Biochemist: The target is an ABM domain-containing protein from a Chloroflexota bacterium: MIVRALRLRVARPRVATFNALMRRQLALMREQPGLIYVRLARRILGDGGEEAILFEEWADADSLYAWVGPRLTEPRLVAGARELTEEIAVAHYEMLPEEGERDDAVDDQLPADVATPEFEGRAPGG

The starting binder is a nanobody, numbered sequentially rather than by an antibody scheme: QVQLVESGGGLVQAGGSLRLSCAASGITLSKYITAWYRQDPGKQRALVARIQTSGKTYYDDSVKGRFTISRDNAKNTVHLQMNSLKPEDTAVYYCNAVNYLELASYWGQGTQVTVSS

Modelled complex:
């Protein structure tokens, strides 16, 4: 599984219209073959604008290719939505296997001189 | 340094055949989705055929049954066998290789295919 994340920034006067268009975006994307999961999350910025994350989980790279093709940093958004943004950044991630998946097929050995991390007493901000 | 180099283009009569090749250096093509695109003057590049990392293929409807994409992993090349060529197949053909996790998309310089009546 492959994750595509769009980080979008929207100025305060555009927020309402942007969020309305993004509801349409989500509805259209849910019809896309090979899309497993899609959600929009946001935080409100100090100036009243918003930063949003469009989280897209794709079954494989081939399904993602059918959606966006070879222009992997270009957002694919409903008409008008891109123009309402100040910034867009696109990133891709491998979805790590959950317990009981094909985790054993990937050999992610730590170097011999690296201790296993512990999470007891986790420090703030850490 | 990554390079994709297309070859095999040229002038051919309608009904003829051409074999395009894309030789890669600096990457291993079997880890990439690779594709052939075409570009007509004044238009955006359009997908012609692609081969997935699994070896599964996809073709635009206009070329199905006439064109075949293949990958030779030992030679690190991708080919497009173009049979039963038509004048409307005239375009510049580009090789592309994509890996989303590496944020990598590479293009060749293109090779001209011209099909005369």
């Amino acid at each position: 599984m492959i994750v595509r994340a769009l980080r979008l920034r929207v100025a305060r006067p555009r927020v309402a219209t942007f969020n309305a268009l993004m509801r349409r975006q989500l509805a259209l994307m849910r019809e896309q073959p090979g899309l497993i999961y899609v959600r929009l999350a946001r935080r409100i910025l100090g100036d009243g604008g918003e930063e949003a994350i469009l989280f897209e989980e794709w079954a494989d790279a081939d399904s993602l290719y059918a959606w966006v093709g070879p222009r992997l940093t270009e957002p694919r958004l409903v008409a008008g939505a891109r123009e309402l943004t100040e910034e867009i950044a696109v990133a891709h991630y491998e979805m790590l296997p959950e317990e009981g998946e094909r985790d054993d097929a990937v050999d992610d050995q730590l170097p011999a001189d690296v201790a296993t991390p512990e999470f007891e007493g986790r420090a703030p901000g850490g | 340094q990554v390079q994709l180099v297309e070859s095999g283009g040229g002038l051919v009569q309608a009904g003829g055949s051409l074999r395009l090749s894309c030789a890669a250096s600096g990457i291993t093509l079997s880890k990439y989705i690779t594709a052939w695109y075409r570009q007509d003057p004044g238009k955006q590049r359009a997908l012609v055929a692609r081969i997935q990392t699994s070896g599964k293929t996809y073709y635009d409807d206009s070329v199905k049954g006439r064109f075949t994409i293949s990958r030779d992993n030992a030679k690190n090349t991708v080919h497009l066998q173009m049979n039963s060529l038509k004048p409307e197949d005239t375009a510049v053909y580009y090789c592309n290789a994509v890996n989303y996790l590496e944020l990598a998309s590479y293009w060749g310089q293109g090779t001209q295919v011209t099909v005369s009546s």

Where does it sit?

Structural biologist: On the target's helical residues Ala61, Asp62, Leu64, Tyr65, Ala66 and Val68, a loop bearing Gly69, Pro70 and Leu72, and strand residues Ile2, His92, Tyr93 and Glu94. All structures and binding effects here are computed, not measured. Each variant is compared with the template, the best design so far.

Biochemist: Gln52 in CDR2 rests against the target's Asp62. True or false: Q52G strengthens predicted binding.

Structural biologist: True, it improves, and this becomes the template. Glycine hardly reaches Asp62, so removing the side chain may relieve crowding.

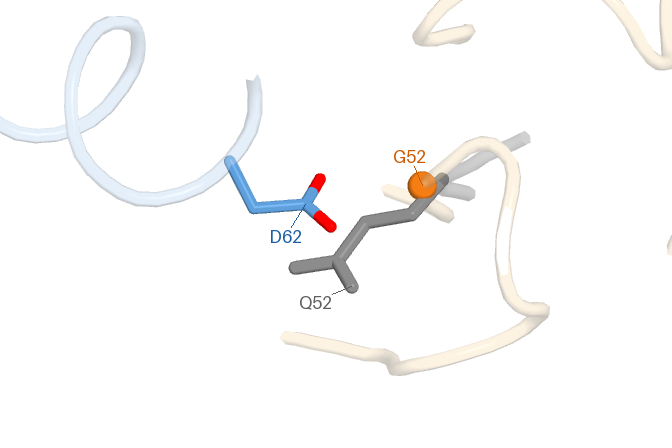
Q52G beside Asp62, with the old side chain gray, the new orange and target residues blue. Each close-up shows one of several predicted models, with close polar atoms joined by dashes; the discussion ignores those that don't recur across predictions.

Biochemist: In CDR3, Leu101 touches the target's Tyr93 and Glu94, while Ser105 contacts Leu72 and hydrogen-bonds to Pro70's backbone. Classify the predicted effect of L101S/S105G: increased, decreased or unchanged binding?

Structural biologist: Decreased. Ser101 hydrogen-bonds to Glu94 but leaves Tyr93, and Gly105 loses the bond to Pro70. Either loss could be responsible.

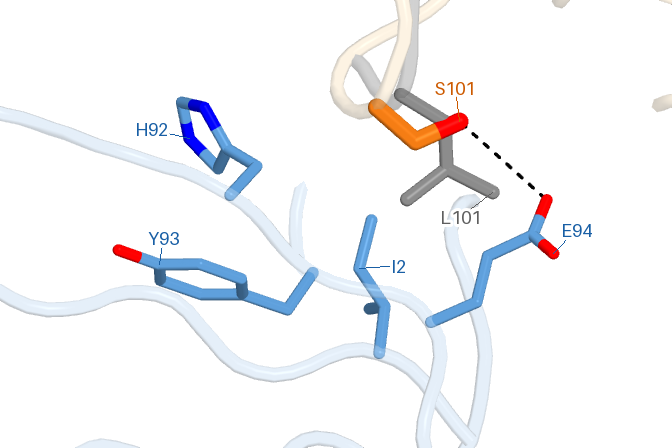
L101S near the target's Ile2, Tyr93 and Glu94.

Biochemist: Ile33 in CDR1 meets the target's Ala61, Asp62 and Tyr65. Tyr100 in CDR3 lies against Leu64, Tyr65, Val68, Leu72 and His92, hydrogen-bonding to Gly69's backbone. Should I expect I33L/Y100W to boost binding?

Structural biologist: No, expect a steep decline, with no reliable pose. Tryptophan may be too large for that pocket, though leucine's different branching could also matter.

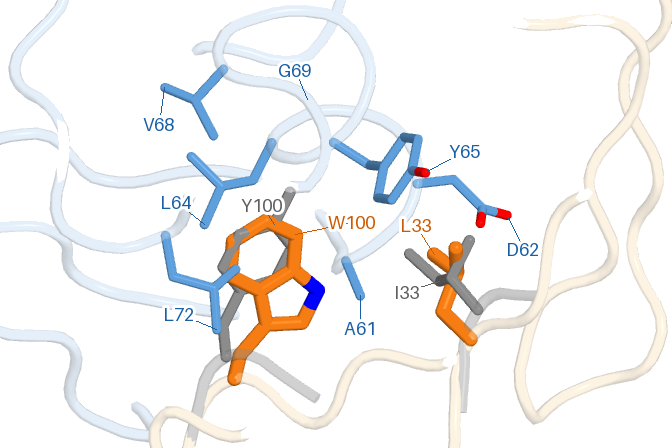
I33L/Y100W around the target's Ala61, Tyr65 and Leu72.

Biochemist: From those same residues and contacts, true or false: I33V/Y100F strengthens predicted binding.

Structural biologist: True, and both edits join the template. Val33 keeps Ala61 and Tyr65. Phe100 gives up the hydrogen bond but adds Ile2 and Ala61, plausibly suiting this largely nonpolar pocket. The binder's Arg50 also gains a salt bridge to Asp62, and its Ala35 reaches Tyr65. Neither edit alone can be credited.

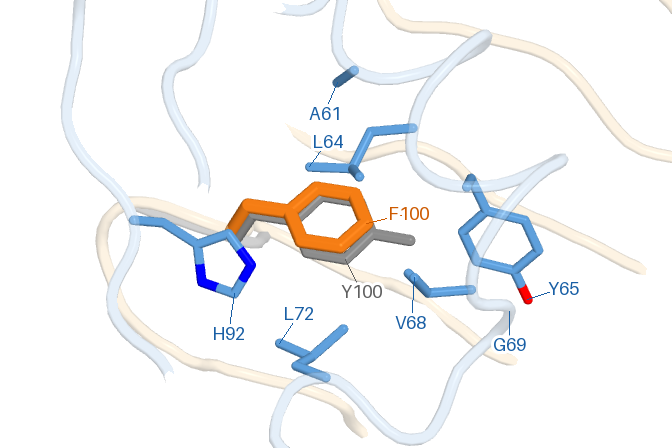
Y100F among the target's Leu64, Tyr65, Val68, Leu72 and His92.

Biochemist: Val98 in CDR3 contacts the target's Tyr65, Pro70 and Leu72. How would you classify V98F?

Structural biologist: Predicted binding is greatly decreased, and the pose becomes uncertain. There is probably no room for a ring.

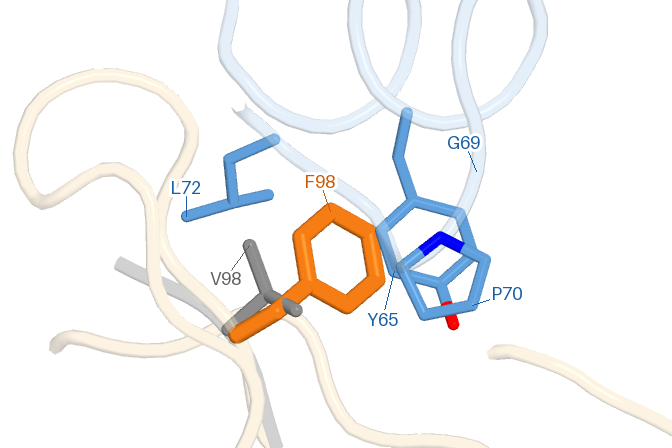
V98F laid onto the template's pose, near the target's Tyr65, Pro70 and Leu72.

Biochemist: Leu101 touches the target's Tyr93 and Glu94, and Leu103, also in CDR3, touches Leu72 and Thr73. Should I expect a boost from L101I/L103S?

Structural biologist: Yes, a boost is likely, and this becomes the template. Ile101 keeps both neighbors and adds Ile2, while Ser103 only grazes Leu72. Isoleucine may fit the strands better, though serine's share is unknown.

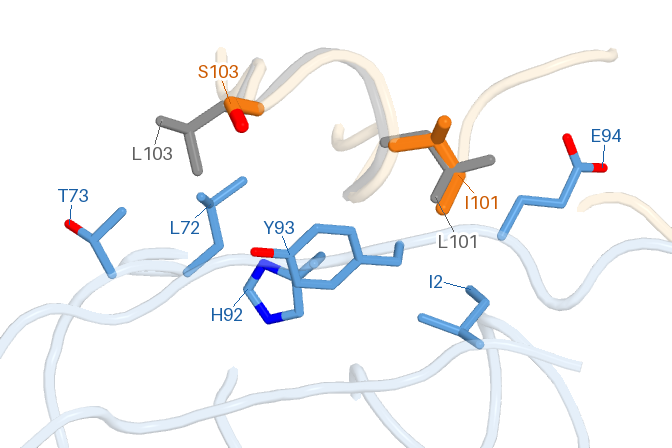
L101I/L103S near the target's Ile2, Leu72, Tyr93 and Glu94.

Biochemist: Ala35 in CDR1 meets the target's Tyr65, and Ser103 grazes Leu72. True or false: A35V/S103T strengthens predicted binding.

Structural biologist: False; it is essentially unchanged, so the template stays. Val35 still meets Tyr65, and Thr103 only brushes Leu72 and Thr73. These modest enlargements seem to add little.

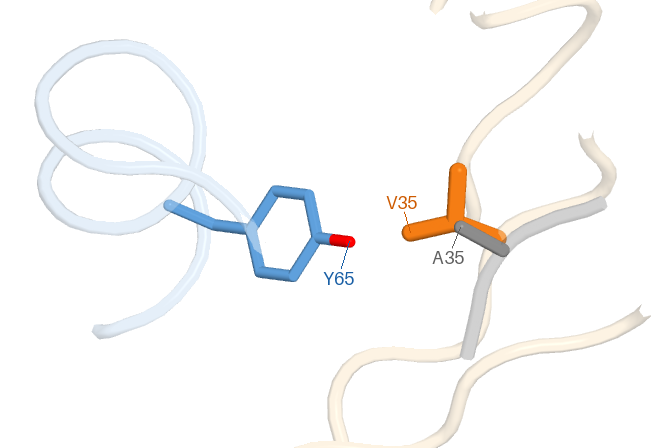
A35V beside the target's Tyr65.

Biochemist: Ala35 rests on the target's Tyr65, and Phe100 fills the pocket running from Ile2 to Leu72. How would you classify A35W/F100H?

Structural biologist: Sharply decreased binding is predicted, without a trustworthy pose. Tryptophan could crowd Tyr65, and polar histidine could suit the pocket poorly.

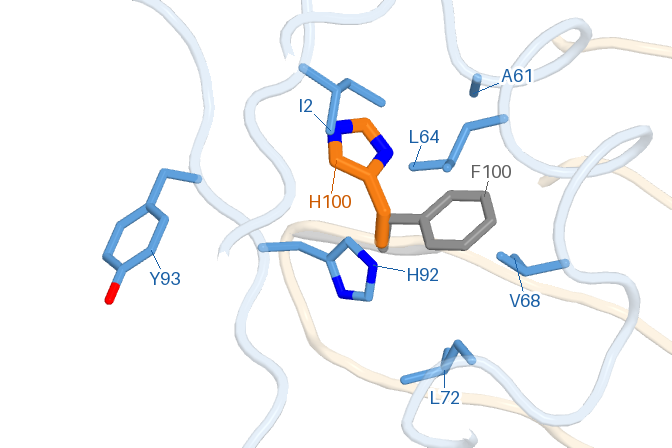
F100H laid onto the template's pose, among the target's Ile2, Leu64, Val68 and Leu72.

Biochemist: With Phe100 in that pocket, should I expect F100G alone to boost binding?

Structural biologist: No, expect a large decline. Glycine retains only glancing contact with the target's Leu72 and His92. This single edit suggests that the buried ring anchors the interface.

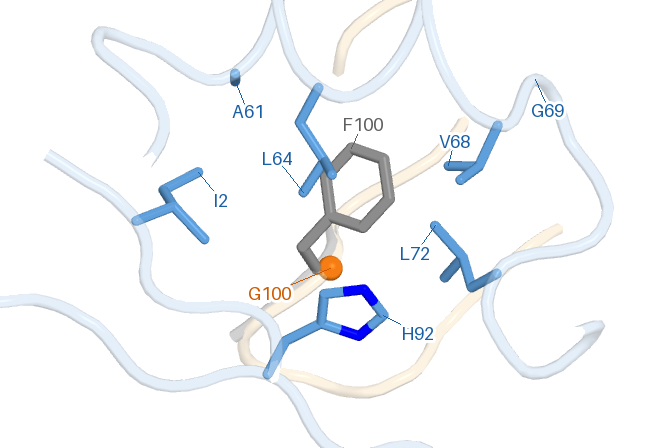
F100G near the target's Leu64, Val68, Leu72 and His92.

Biochemist: Ile101 lies on the target's Ile2, Tyr93 and Glu94, and Ser103 skims Leu72. True or false: I101Y/S103N strengthens predicted binding.

Structural biologist: False; it gets much weaker. Yet Tyr101 keeps all those neighbors, and Asn103 meets Thr73 and hydrogen-bonds to His92. The contacts don't explain this drop.

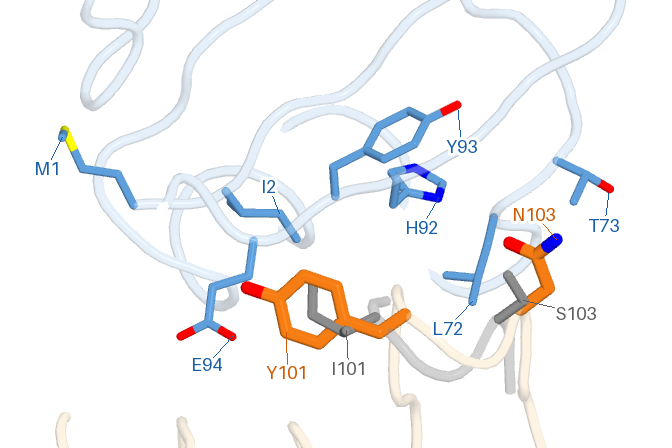
I101Y/S103N near the target's Ile2, Thr73, His92 and Glu94.

Biochemist: In CDR3, Asn96 hydrogen-bonds to the target's Tyr65, and Asn99 brushes Leu72. How would you classify N96R/N99Y?

Structural biologist: Predicted binding is strongly decreased, and no dependable pose emerges. Long, charged arginine may disrupt the bond to Tyr65, or the added tyrosine may distort CDR3.

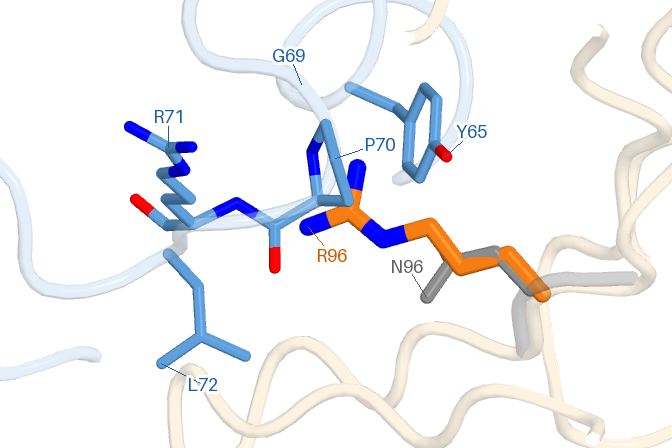
N96R laid onto the template's pose, near the target's Tyr65 and Pro70.

Biochemist: Val98 touches the target's Tyr65, and Phe100 occupies the neighboring pocket. Should I expect V98L/F100L to help binding?

Structural biologist: No, expect a severe decline and an uncertain pose. Both positions stay hydrophobic, so shape probably matters: leucine may be too long at 98, or a poor substitute for a flat ring at 100.

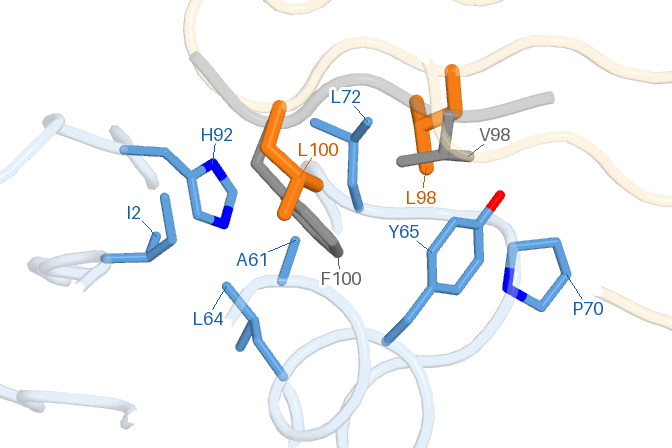
V98L/F100L around the target's Leu64, Tyr65, Pro70 and Leu72.

Biochemist: Gly52 scarcely reaches the target's Asp62. True or false: G52L strengthens predicted binding.

Structural biologist: False; it gets far weaker. Leucine presses against Asp62, and the binder's Ala35 loses Tyr65. Since glycine also outperforms glutamine, bulk here seems unwelcome, especially nonpolar bulk beside a carboxylate.

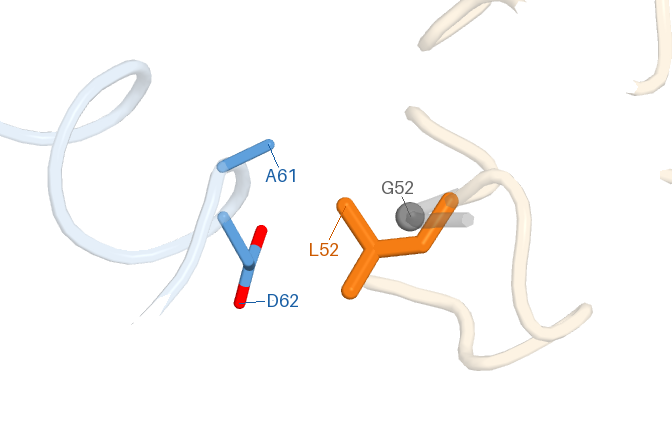
G52L beside the target's Ala61 and Asp62.

Biochemist: Thr53 in CDR2 has no lasting target contact, while Ile101 meets Ile2, Tyr93 and Glu94. How would you classify T53N/I101V?

Structural biologist: Essentially unchanged in the prediction, so the template stays. Asn53 brushes the target's Ala61, and Val101 keeps only Glu94. A smaller branched side chain seems tolerable, at least in this pairing.

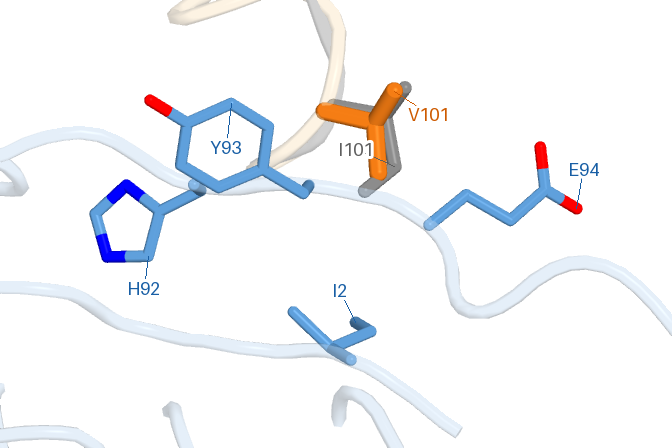
I101V near the target's Ile2, Tyr93 and Glu94.

Biochemist: Ser54 in CDR2 makes no stable target contact, and Val98 rests on Tyr65. Should I expect a boost from S54G/V98A?

Structural biologist: No, expect no change, and the template stays. Gly54 remains uninvolved, while Ala98 touches the target's Tyr65 and Leu72. Position 98 apparently accepts shrinking more readily than growth.

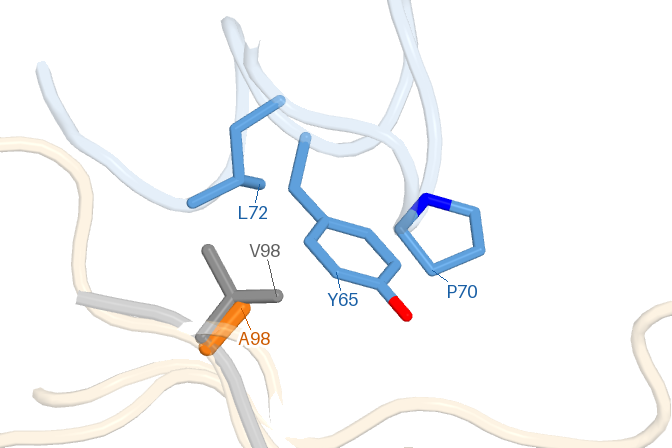
V98A near the target's Tyr65, Pro70 and Leu72.

Biochemist: Asn99 skims the target's Leu72, and Ile101 covers Ile2, Tyr93 and Glu94. True or false: N99G/I101Q strengthens predicted binding.

Structural biologist: False; it weakens greatly. Gly99 still skims Leu72, but Gln101 loses Tyr93 and the binder's Ala35 loses Tyr65. Glycine may loosen CDR3, or glutamine may be too polar here.

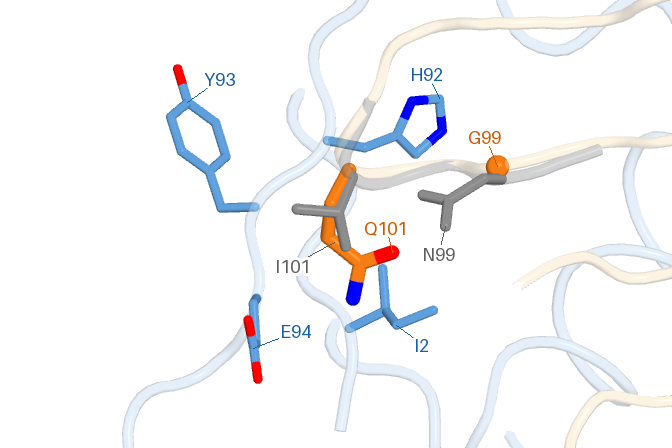
N99G/I101Q near the target's Ile2, Tyr93 and Glu94.

Biochemist: Which design comes out best overall?

Structural biologist: The one carrying I33V/Q52G/Y100F/L101I/L103S, predicted to bind far better than the start, with a confidently modelled interface: QVQLVESGGGLVQAGGSLRLSCAASGITLSKYVTAWYRQDPGKQRALVARIGTSGKTYYDDSVKGRFTISRDNAKNTVHLQMNSLKPEDTAVYYCNAVNFIESASYWGQGTQVTVSS

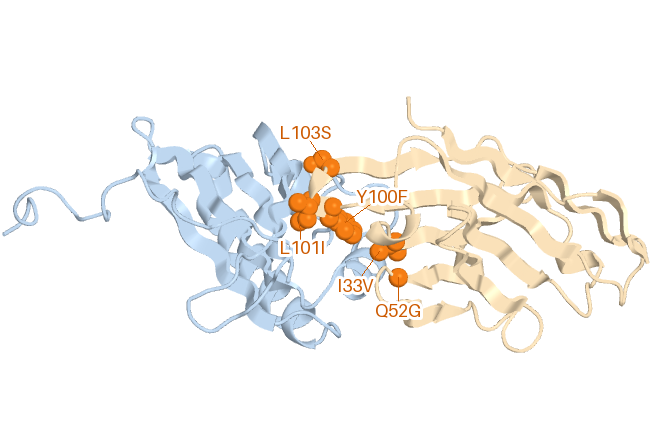
The final complex, target pale blue and binder pale orange, with changed side chains as orange spheres.

Biochemist: So what does this target want from a binder?

Structural biologist: The predictions favor phenylalanine at binder position 100, filling the target's largely nonpolar pocket, and a branched aliphatic residue such as isoleucine at 101, against the strands. Around the target's Tyr65 they favor compact side chains at 33, 35 and 98, and glycine at 52 beside Asp62. Serine suffices at 103.

The best design also keeps hydrogen bonds from Tyr37 and Asn96 to the target's Tyr65, and from Ser105 to Pro70's backbone. Its Arg50 lies against Tyr65 and Ala66, and its Trp107 against Pro70. Of these binder residues, Tyr37, Arg50 and Trp107 are never varied.

The clearest things to avoid are bulk at 52 or 98 and an emptied pocket at 100. Paired edits also caution against tryptophan at 35, polar residues at 101, and tryptophan, histidine or leucine at 100.